Interface substitutions in a minibinder for an HAD-like hydrolase domain protein

The target is haloacid dehalogenase-like hydrolase domain-containing protein 3 from Culicidae, the mosquito family. All structures and outcomes here are computed, not measured: they are plausible model predictions that no experiment has tested.

Target sequence: MFGISNNNNQLVANYVQSWHKMNRLHPNFGLKTKISYKQWWQMMIDGIFNENGTHNTPPEKIEQMTEHFMEYFKTSVFWQHCYGSVDFLNYLKLQQHVESNGQKQPPFKLGVISNFDPRLDVLLRNMKINHYFDFVLNSYDVGYMKPAQEIFDRAIKSAEIKDLKPNECLHIGAT

Starting minibinder, 73 residues: SISIRFGGYSVRWLNYDDDDDDYFYSIEDDDDDDSSSDDDLIALALVVIRLIRERREKNGRKSVVFFFVFLLL

Here is the predicted structure of the unmutated complex.
């Protein structure tokens, strides 16, 4: 236990405030403000527990909490597939194969675009779904976050389809 | 451009600009009945494949790129 109080309403408010502050001051996990993404998460967590002086959690406890969070964030402990998501991906891959019908280029390609730190690839591998995707882009390595046009331009380029236009790219997102 | 919504998902073609008339369309679904999100994802897959086929037919034989935002429960 990290000795943190049970004031859940204040912690939720601090989370929202810290998330907004971090994205305003250090967008894209600190890429252009030259802090590491580990430092970014440490500052984020510090804001959750210390914003407005609410908990006065000492720096060494914040560092310990950050290490635990970073260790578990990239694993399936924090992430679960939606019901049917593997079946969804299997169906898309089946249709990709069936509609290729011996052609050299598949009828479509599958990719991931996420506003995420560089550990996205590791996460997808740990969830055993990386093999479904023809490309995987995280905003930190690309240098731009959704909805900036540049990350979508990079996805179009990564698909390696001649003359691919944006209106030929279908985006599926959570609401 | 058109956006389709299934449970907690939205589907749309990328549209960078030039389209001041864009509107979202949702497939009404919802307060139904459906106690299983598996049916929603199966229906989503069928719609996605239909949309891809229609766009390929409209645009000739170009392959359509499909982006998937990773989903969490």
């Amino acid at each position: 236990m990290f000795g943190i109080s049970n004031n859940n309403n204040q912690l939720v408010a601090n989370y929202v405030q810290s998330w907004h502050k971090m994205n305003r001051l250090h967008p894209n996990f600190g890429l252009k403000t030259k802090i590491s993404y580990k430092q970014w998460w440490q500052m984020m967590i510090d804001g959750i527990f210390n914003e407005n002086g609410t908990h006065n959690t000492p720096p060494e406890k914040i560092e310990q909490m950050t290490e635990h969070f970073m260790e578990y964030f990239k694993t399936s402990v924090f992430w679960q597939h939606c019901y049917g998501s593997v079946d969804f991906l299997n169906y898309l891959k089946l249709q990709q194969h069936v509609e290729s019908n011996g052609q050299k280029q598949p009828p479509f390609k599958l990719g991931v675009i996420s506003n995420f730190d560089p550990r996205l690839d590791v996460l997808l591998r740990n969830m055993k779904i990386n093999h479904y995707f023809d490309f995987v882009l995280n905003s930190y390595d690309v240098g731009y976050m959704k909805p900036a046009q540049e990350i979508f331009d990079r996805a179009i380029k990564s698909a390696e389809i001649k003359d691919l236009k944006p209106n030929e790219c279908l985006h599926i997102g959570a609401t | 451009s058109i956006s389709i919504r299934f449970g907690g998902y939205s589907v749309r073609w990328l549209n960078y600009d030039d389209d001041d008339d864009d509107y979202f369309y949702s497939i009404e679904d919802d307060d139904d009945d459906d106690s299983s999100s598996d049916d929603d994802l199966i229906a989503l897959a069928l719609v996605v494949i239909r949309l891809i086929r229609e766009r390929r037919e409209k645009n000739g034989r170009k392959s359509v790129v499909f982006f998937f935002v990773f989903l969490l429960l």

The starting design is modelled with one long helix and a short strand, residues 64–68, as its main contact elements. The strand hydrogen-bonds through its backbone to two target strands, one around K109 and G111, the other around L170 and I172. Its side chains F66 and F67 pack among hydrophobic target residues. A second binder strand, around S10 to W13, pairs with the target's H171 and G173. The helix lays L44, A45 and I49 against the target's F88, Y91 and L92, while R53 and R56 form salt bridges with the target's E99. This design is the first reference; each later design is compared with the best one so far.

1. Design 1 combines R12N + V64F + V65I. It is less likely to bind, by the model, and the starting design stays the reference. In the reference, R12 pairs with the target's H171 through its backbone. V64 does the same with P107 and K109, and V65 sits against F135, A159, L164 and C169. The variant's placement is too uncertain for its new contacts to be read. Both strand substitutions add bulk where the chain already lies close to the target, so crowding is a possible cause, but the three changes cannot be separated.

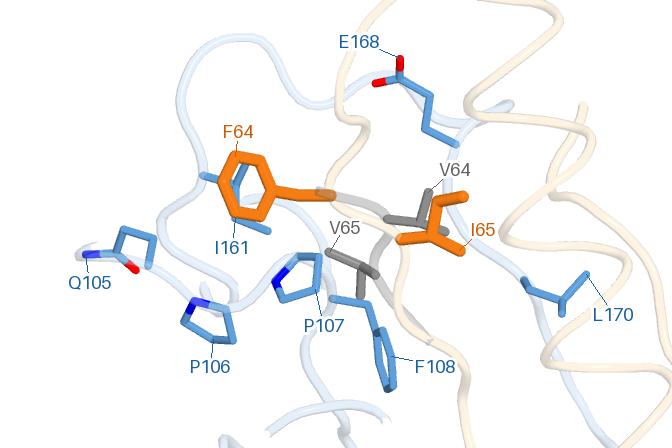
Close-up of V65I and V64F, with the old side chains in gray, the new ones in orange and target residues in blue, including P107, F108, I161 and L170. Only one of the repeated predictions is pictured each time, with dashes for its possible hydrogen bonds; the description keeps to bonds found in a majority of the models.

2. Design 2 carries V11F + S37M + F68V. The set is predicted to impair binding, and the reference is unchanged. Binder V11 packs against the target's L170 and I172, S37 makes only slight contact with Y83, and F68 rests on F88 and F133 while its backbone pairs with G111. No reliable pose is available for the variant, so the contacts do not show which substitution is responsible.

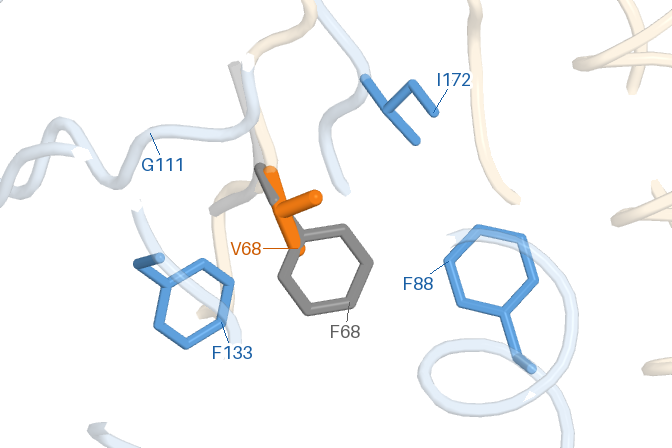
Close-up of F68V, with target residues F88, G111, F133 and I172.

3. In design 3 the substitutions are L14V + R55L + F70V. By the model, this design is much less likely to bind, and the reference is retained. L14 packs on the target's F152, P166 and C169, F70 packs on L124 and M127, and the R55 side chain hydrogen-bonds to the backbone of N167. Leucine at 55 cannot make that hydrogen bond, which probably contributes. The shorter valines may matter too, but the variant's own contacts are not resolved.

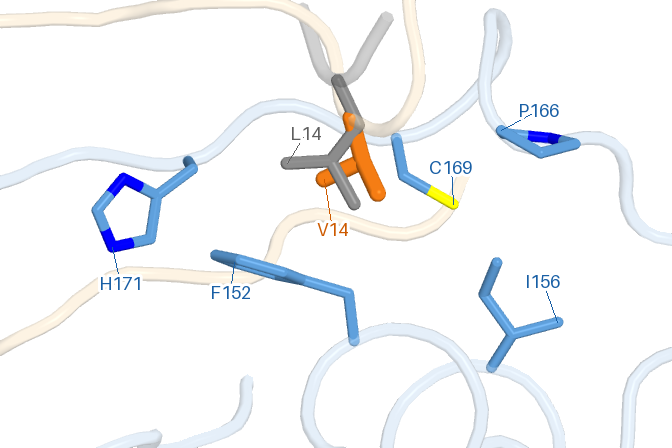
Close-up of L14V, with target residues F152, I156, P166, C169 and H171.

4. Design 4 brings together R12V + S63K + F66Y. Binding is predicted to be impaired, so the reference stands. S63 hydrogen-bonds to the target's Q105 and to the backbone of P106, and F66 is surrounded by F88, L92, L110 and I172. Tyrosine would bring a polar hydroxyl into that hydrophobic setting, a plausible but unisolated cost. The model does not place the variant with confidence.

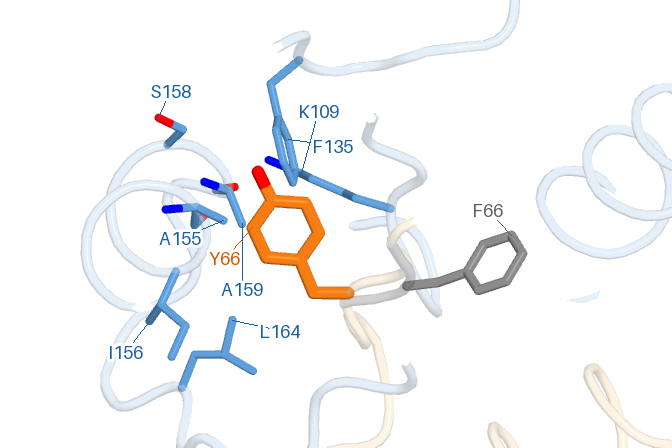
Close-up of F66Y, the variant laid onto the earlier design's pose, with target residues including K109, F135, A155 and L164.

5. Design 5 contains Y9F + I52L + V65A. Together these are predicted to improve binding, and design 5 becomes the reference. Y9 makes little contact, whereas F9 packs on the target's Y83 and I172. On the helix, L52 keeps the contact of I52 with F108 and adds L170. A65 gives up packing on F135, A159 and L164 but keeps C169 and both backbone hydrogen bonds, to E168 and L170. The small alanine may let the strand settle more easily, though the gain belongs to the set and cannot be assigned to one change.

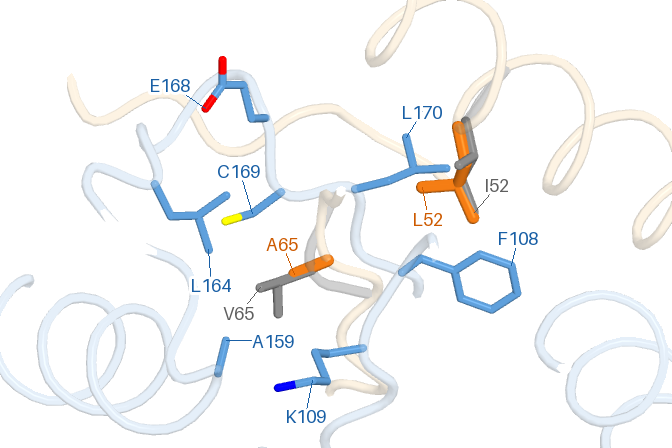
Close-up of V65A and I52L, with target residues including F108, A159, L164, C169 and L170.

6. Design 6 pairs F66L + F68L on the central strand. The pair is predicted to be advantageous, and design 6 is the new reference. L66 still packs on the target's L92, L110, L170 and I172, gains F108 and loses H171. L68 touches less than F68 did: it keeps I172 and gains L110, but leaves W79, F88, L89, L92, V112 and F133. The backbone pairing is intact at both positions. Leucine remains hydrophobic and so suits this surface, but the contact changes alone do not explain the improvement.

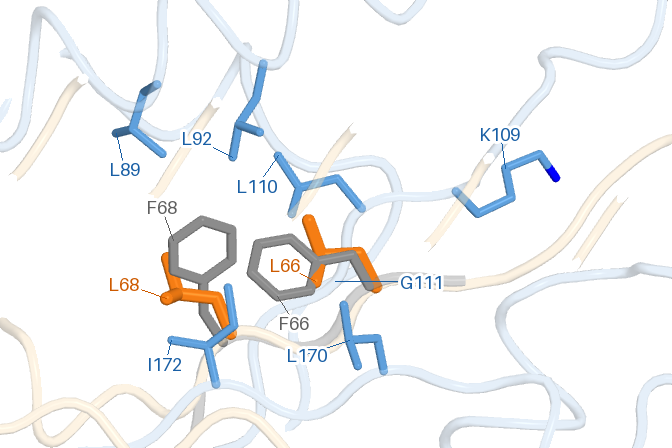
Close-up of F68L and F66L, with target residues including L89, L92, L110, L170 and I172.

7. Design 7 introduces L44I + R56V + S63L. The combination is predicted to be strongly damaging, and design 6 remains the reference. I44 keeps its packing on the target's F88. R56, by contrast, loses its salt bridge with E99 and its hydrogen bond to the backbone of P107, since valine can form neither. L63 gives up the serine's hydrogen bond to the backbone of P106 and packs on P107 and I161 instead. Loss of the charge pair with E99 is a likely contributor, with S63L not excluded.

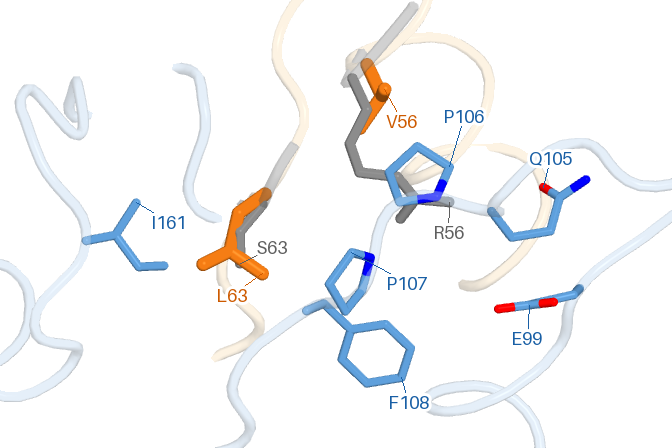
Close-up of S63L and R56V, with target residues E99, Q105, P106, P107, F108 and I161.

8. Design 8 combines F6K + L44I + F70I. Predicted binding is essentially unchanged, so the reference is kept. Position 6 has no steady target contact with either residue. I44 loses its packing on F88 here and only grazes I172. F70 packs on the target's V112, S114, L120, L123 and L124; I70 keeps V112 and shifts to F78 and W79, with its backbone still bonded to I113 and now also to S114. One hydrophobic side chain replaces another at 70, which may be why the set is tolerated.

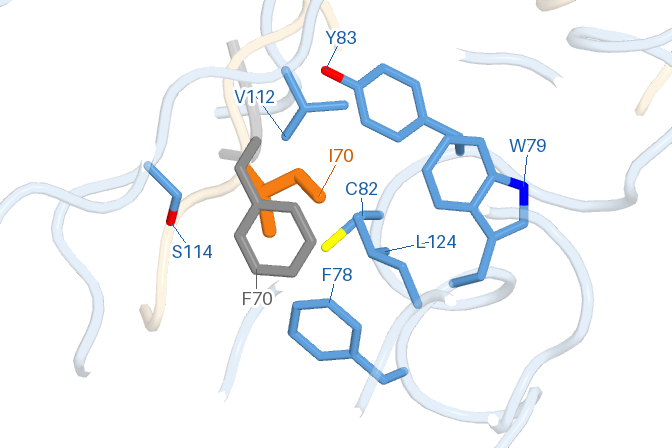
Close-up of F70I, with target residues including F78, W79, V112, S114 and L124.

9. Design 9 carries L52V + S63L + F70Y. It is much less likely to bind, by the model, and does not replace the reference. V52 keeps F108 but loses L170. L63 packs on the target's Q105, P106, P107 and I161, again without the serine's hydrogen bond. Y70 loses every steady contact that F70 had. The added hydroxyl may suit this largely hydrophobic pocket poorly, but S63L is also present, and the effects cannot be separated.

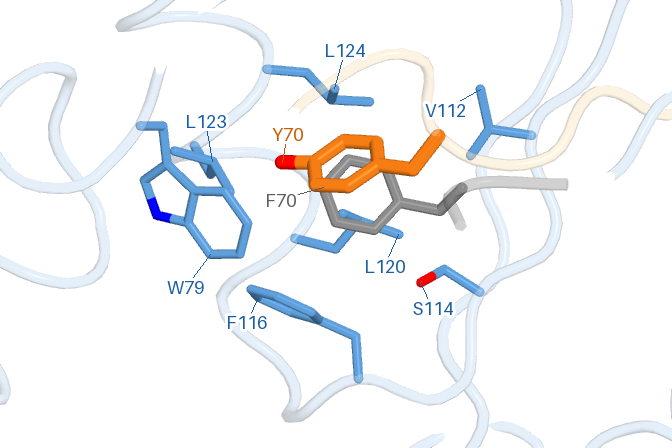
Close-up of F70Y, with target residues including W79, V112, L120, L123 and L124.

10. Design 10 contains V48S + L68Y + L73R. It is predicted to bind less well than the reference, which is retained. S48 makes only faint contact with the target's L170 and I172, where V48 packs firmly. Y68 recovers F88 and F133 but loses L110, and R73 merely brushes Q80 and C82. A small polar serine is a poor match for two aliphatic neighbours, which may explain part of the loss. More aromatic contact at 68 evidently does not rescue the set.

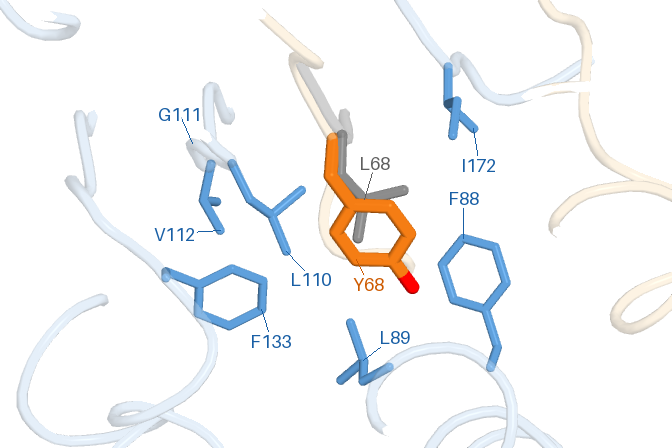
Close-up of L68Y, with target residues including F88, L110, G111, F133 and I172.

11. In design 11 the substitutions are V11I + L52V + K62Y. The model sees no meaningful difference from the reference, which stays in place. I11 keeps its packing on the target's L170, while V52 again loses L170. Y62 replaces the loose contacts of K62 with hydrogen bonds to the backbone of E99 and S100 and packing on Q103, Q105 and P106. Elsewhere, however, R56 loses its hydrogen bond to the backbone of P107, and L66 loses L92. These losses may offset the gains at 62.

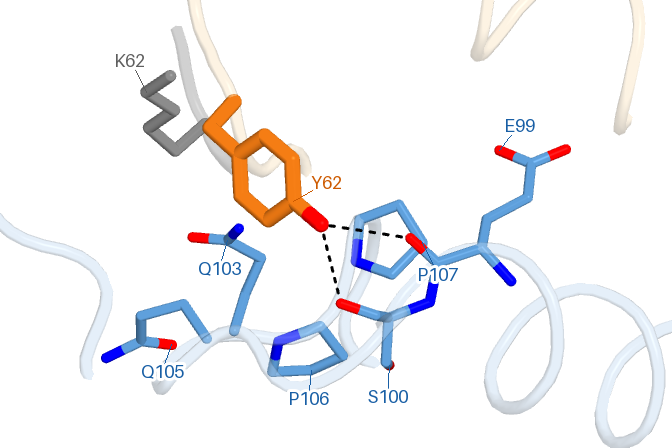
Close-up of K62Y, with target residues E99, S100, Q103, Q105, P106 and P107.

12. Design 12 joins A65G + L66D + L71R. The set is predicted to be severely damaging, and the reference does not change. A65 packs on the target's C169, L66 lies among L92, F108, L110, L170 and I172, and L71 has no steady contact. Aspartate would place a negative charge among those hydrophobic residues, the most plausible cause, although no trustworthy pose exists to confirm it.

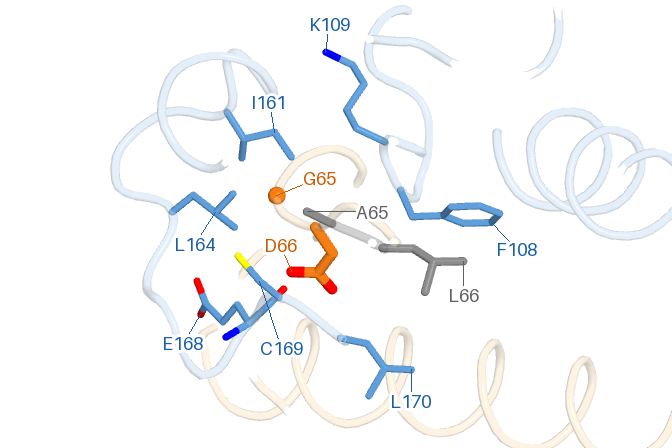
Close-up of L66D and A65G, the variant laid onto the earlier design's pose, with target residues including F108, L164, C169 and L170.

13. Design 13 brings in R55Q + R56E + F67M. Predicted binding falls sharply, and design 6 is still the reference. R55 hydrogen-bonds to the backbone of the target's N167, R56 pairs with E99, and F67 packs on I113, F135, A155, I156 and C169. Glutamate at 56 would set like charge against E99, a probable contributor. The variant's pose is unresolved, so the other two substitutions may also matter.

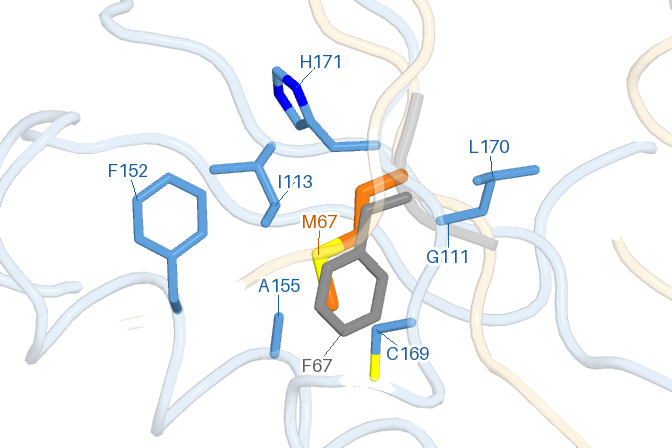
Close-up of F67M, with target residues including I113, F152, A155, C169 and H171.

14. Design 14 combines R12S + F67I + V69S. It is more likely to bind, by the model, and becomes the reference. S12 keeps the backbone pairing with the target's H171. I67 holds I113 and A155, gains H171, and leaves F135, I156 and C169. S69 retains its backbone pairing with I172, while its side chain hydrogen-bonds to H171 and to the backbone of I172; its backbone also bonds to K146. These new polar contacts at 69 may help, but no variant isolates them from the other two changes.

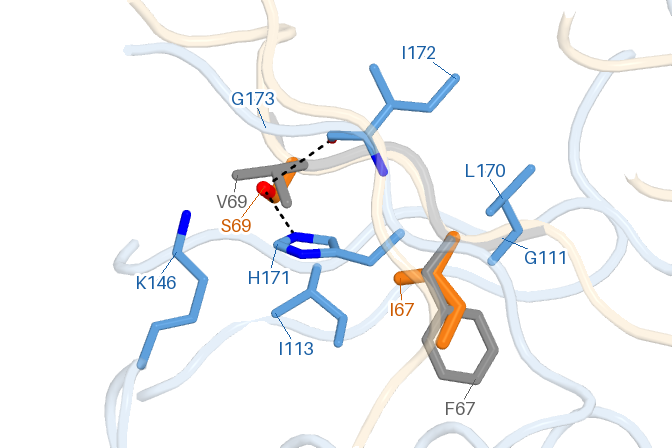
Close-up of F67I and V69S, with target residues including I113, K146, H171, I172 and G173.

15. Design 15 carries R5K + W13L + S26D. It is predicted to be strongly damaging, and design 14 stays the reference. K5 packs on the target's T175, which R5 only grazes, and position 26 makes no steady contact before or after. L13 keeps N167 and L170 but loses E168 and C169. The smaller side chain covers less of the target, so W13L is the likeliest source of the loss, though not a proven one.

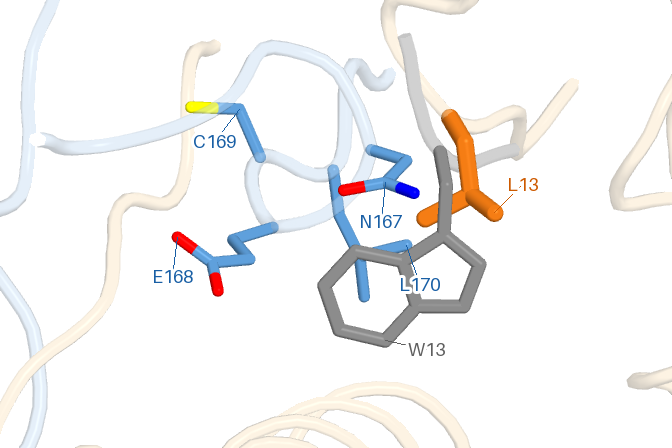
Close-up of W13L, with target residues N167, E168, C169 and L170.

16. Design 16 pairs G8P + S63T. The pair is predicted to be tolerated without gain, and the reference is not replaced. P8 keeps both backbone hydrogen bonds to the target's T175. T63 keeps the hydrogen bond to the backbone of P106 and the packing on I161, exchanging Q105 for F108. Threonine retains the hydroxyl of serine, which fits this neutral result.

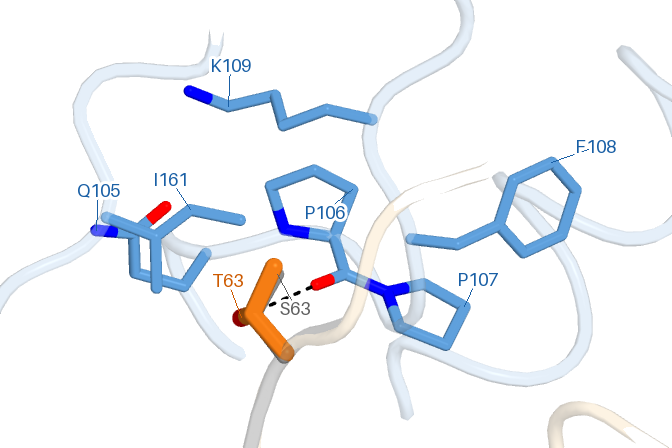
Close-up of S63T, with target residues including Q105, P106, F108 and I161.

The best design overall is therefore design 14, which differs from the start by Y9F, R12S, I52L, V65A, F66L, F67I, F68L and V69S. It is predicted to be far more likely to bind than the starting design.

Final sequence: SISIRFGGFSVSWLNYDDDDDDYFYSIEDDDDDDSSSDDDLIALALVVIRLLRERREKNGRKSVALILSFLLL

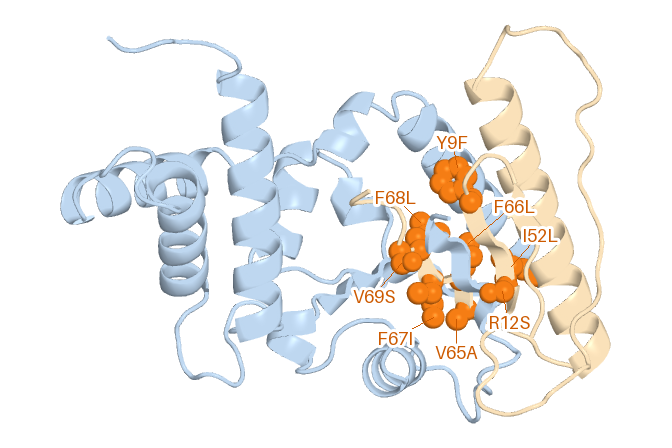
The whole final complex, with the target in pale blue, the binder in pale orange, and the side chains that differ from the start shown as orange spheres.

What this target wants, as far as the predictions show, is a binder strand that pairs through its backbone with both target strands and carries compact hydrophobic side chains. The favored set has alanine at 65, leucine at 66 and 68, and isoleucine at 67, each supported only in combination. Larger residues at 65, tyrosine at 66 or 68, and above all a charge at 66 appear in sets that fare worse. At 69, serine can hydrogen-bond with H171 and the backbone of I172. Position 70 is best kept hydrophobic and without a hydroxyl: isoleucine is tolerated there, while tyrosine occurs in a strongly damaging set.

Around this core, the predictions favor a positive charge at 56 facing E99, arginine at 55 for the backbone of N167, and a broad aromatic at 13 over N167 to L170. Position 63 favors a small hydroxyl side chain beside P106; both sets with leucine there fare much worse, each alongside other suspect changes. Position 48 seems to want an aliphatic residue against L170 and I172. Position 52 is more forgiving, since valine occurs in one tolerated set and one damaging one. Most substitutions were modelled in groups, so these preferences are best treated as hypotheses to test one at a time.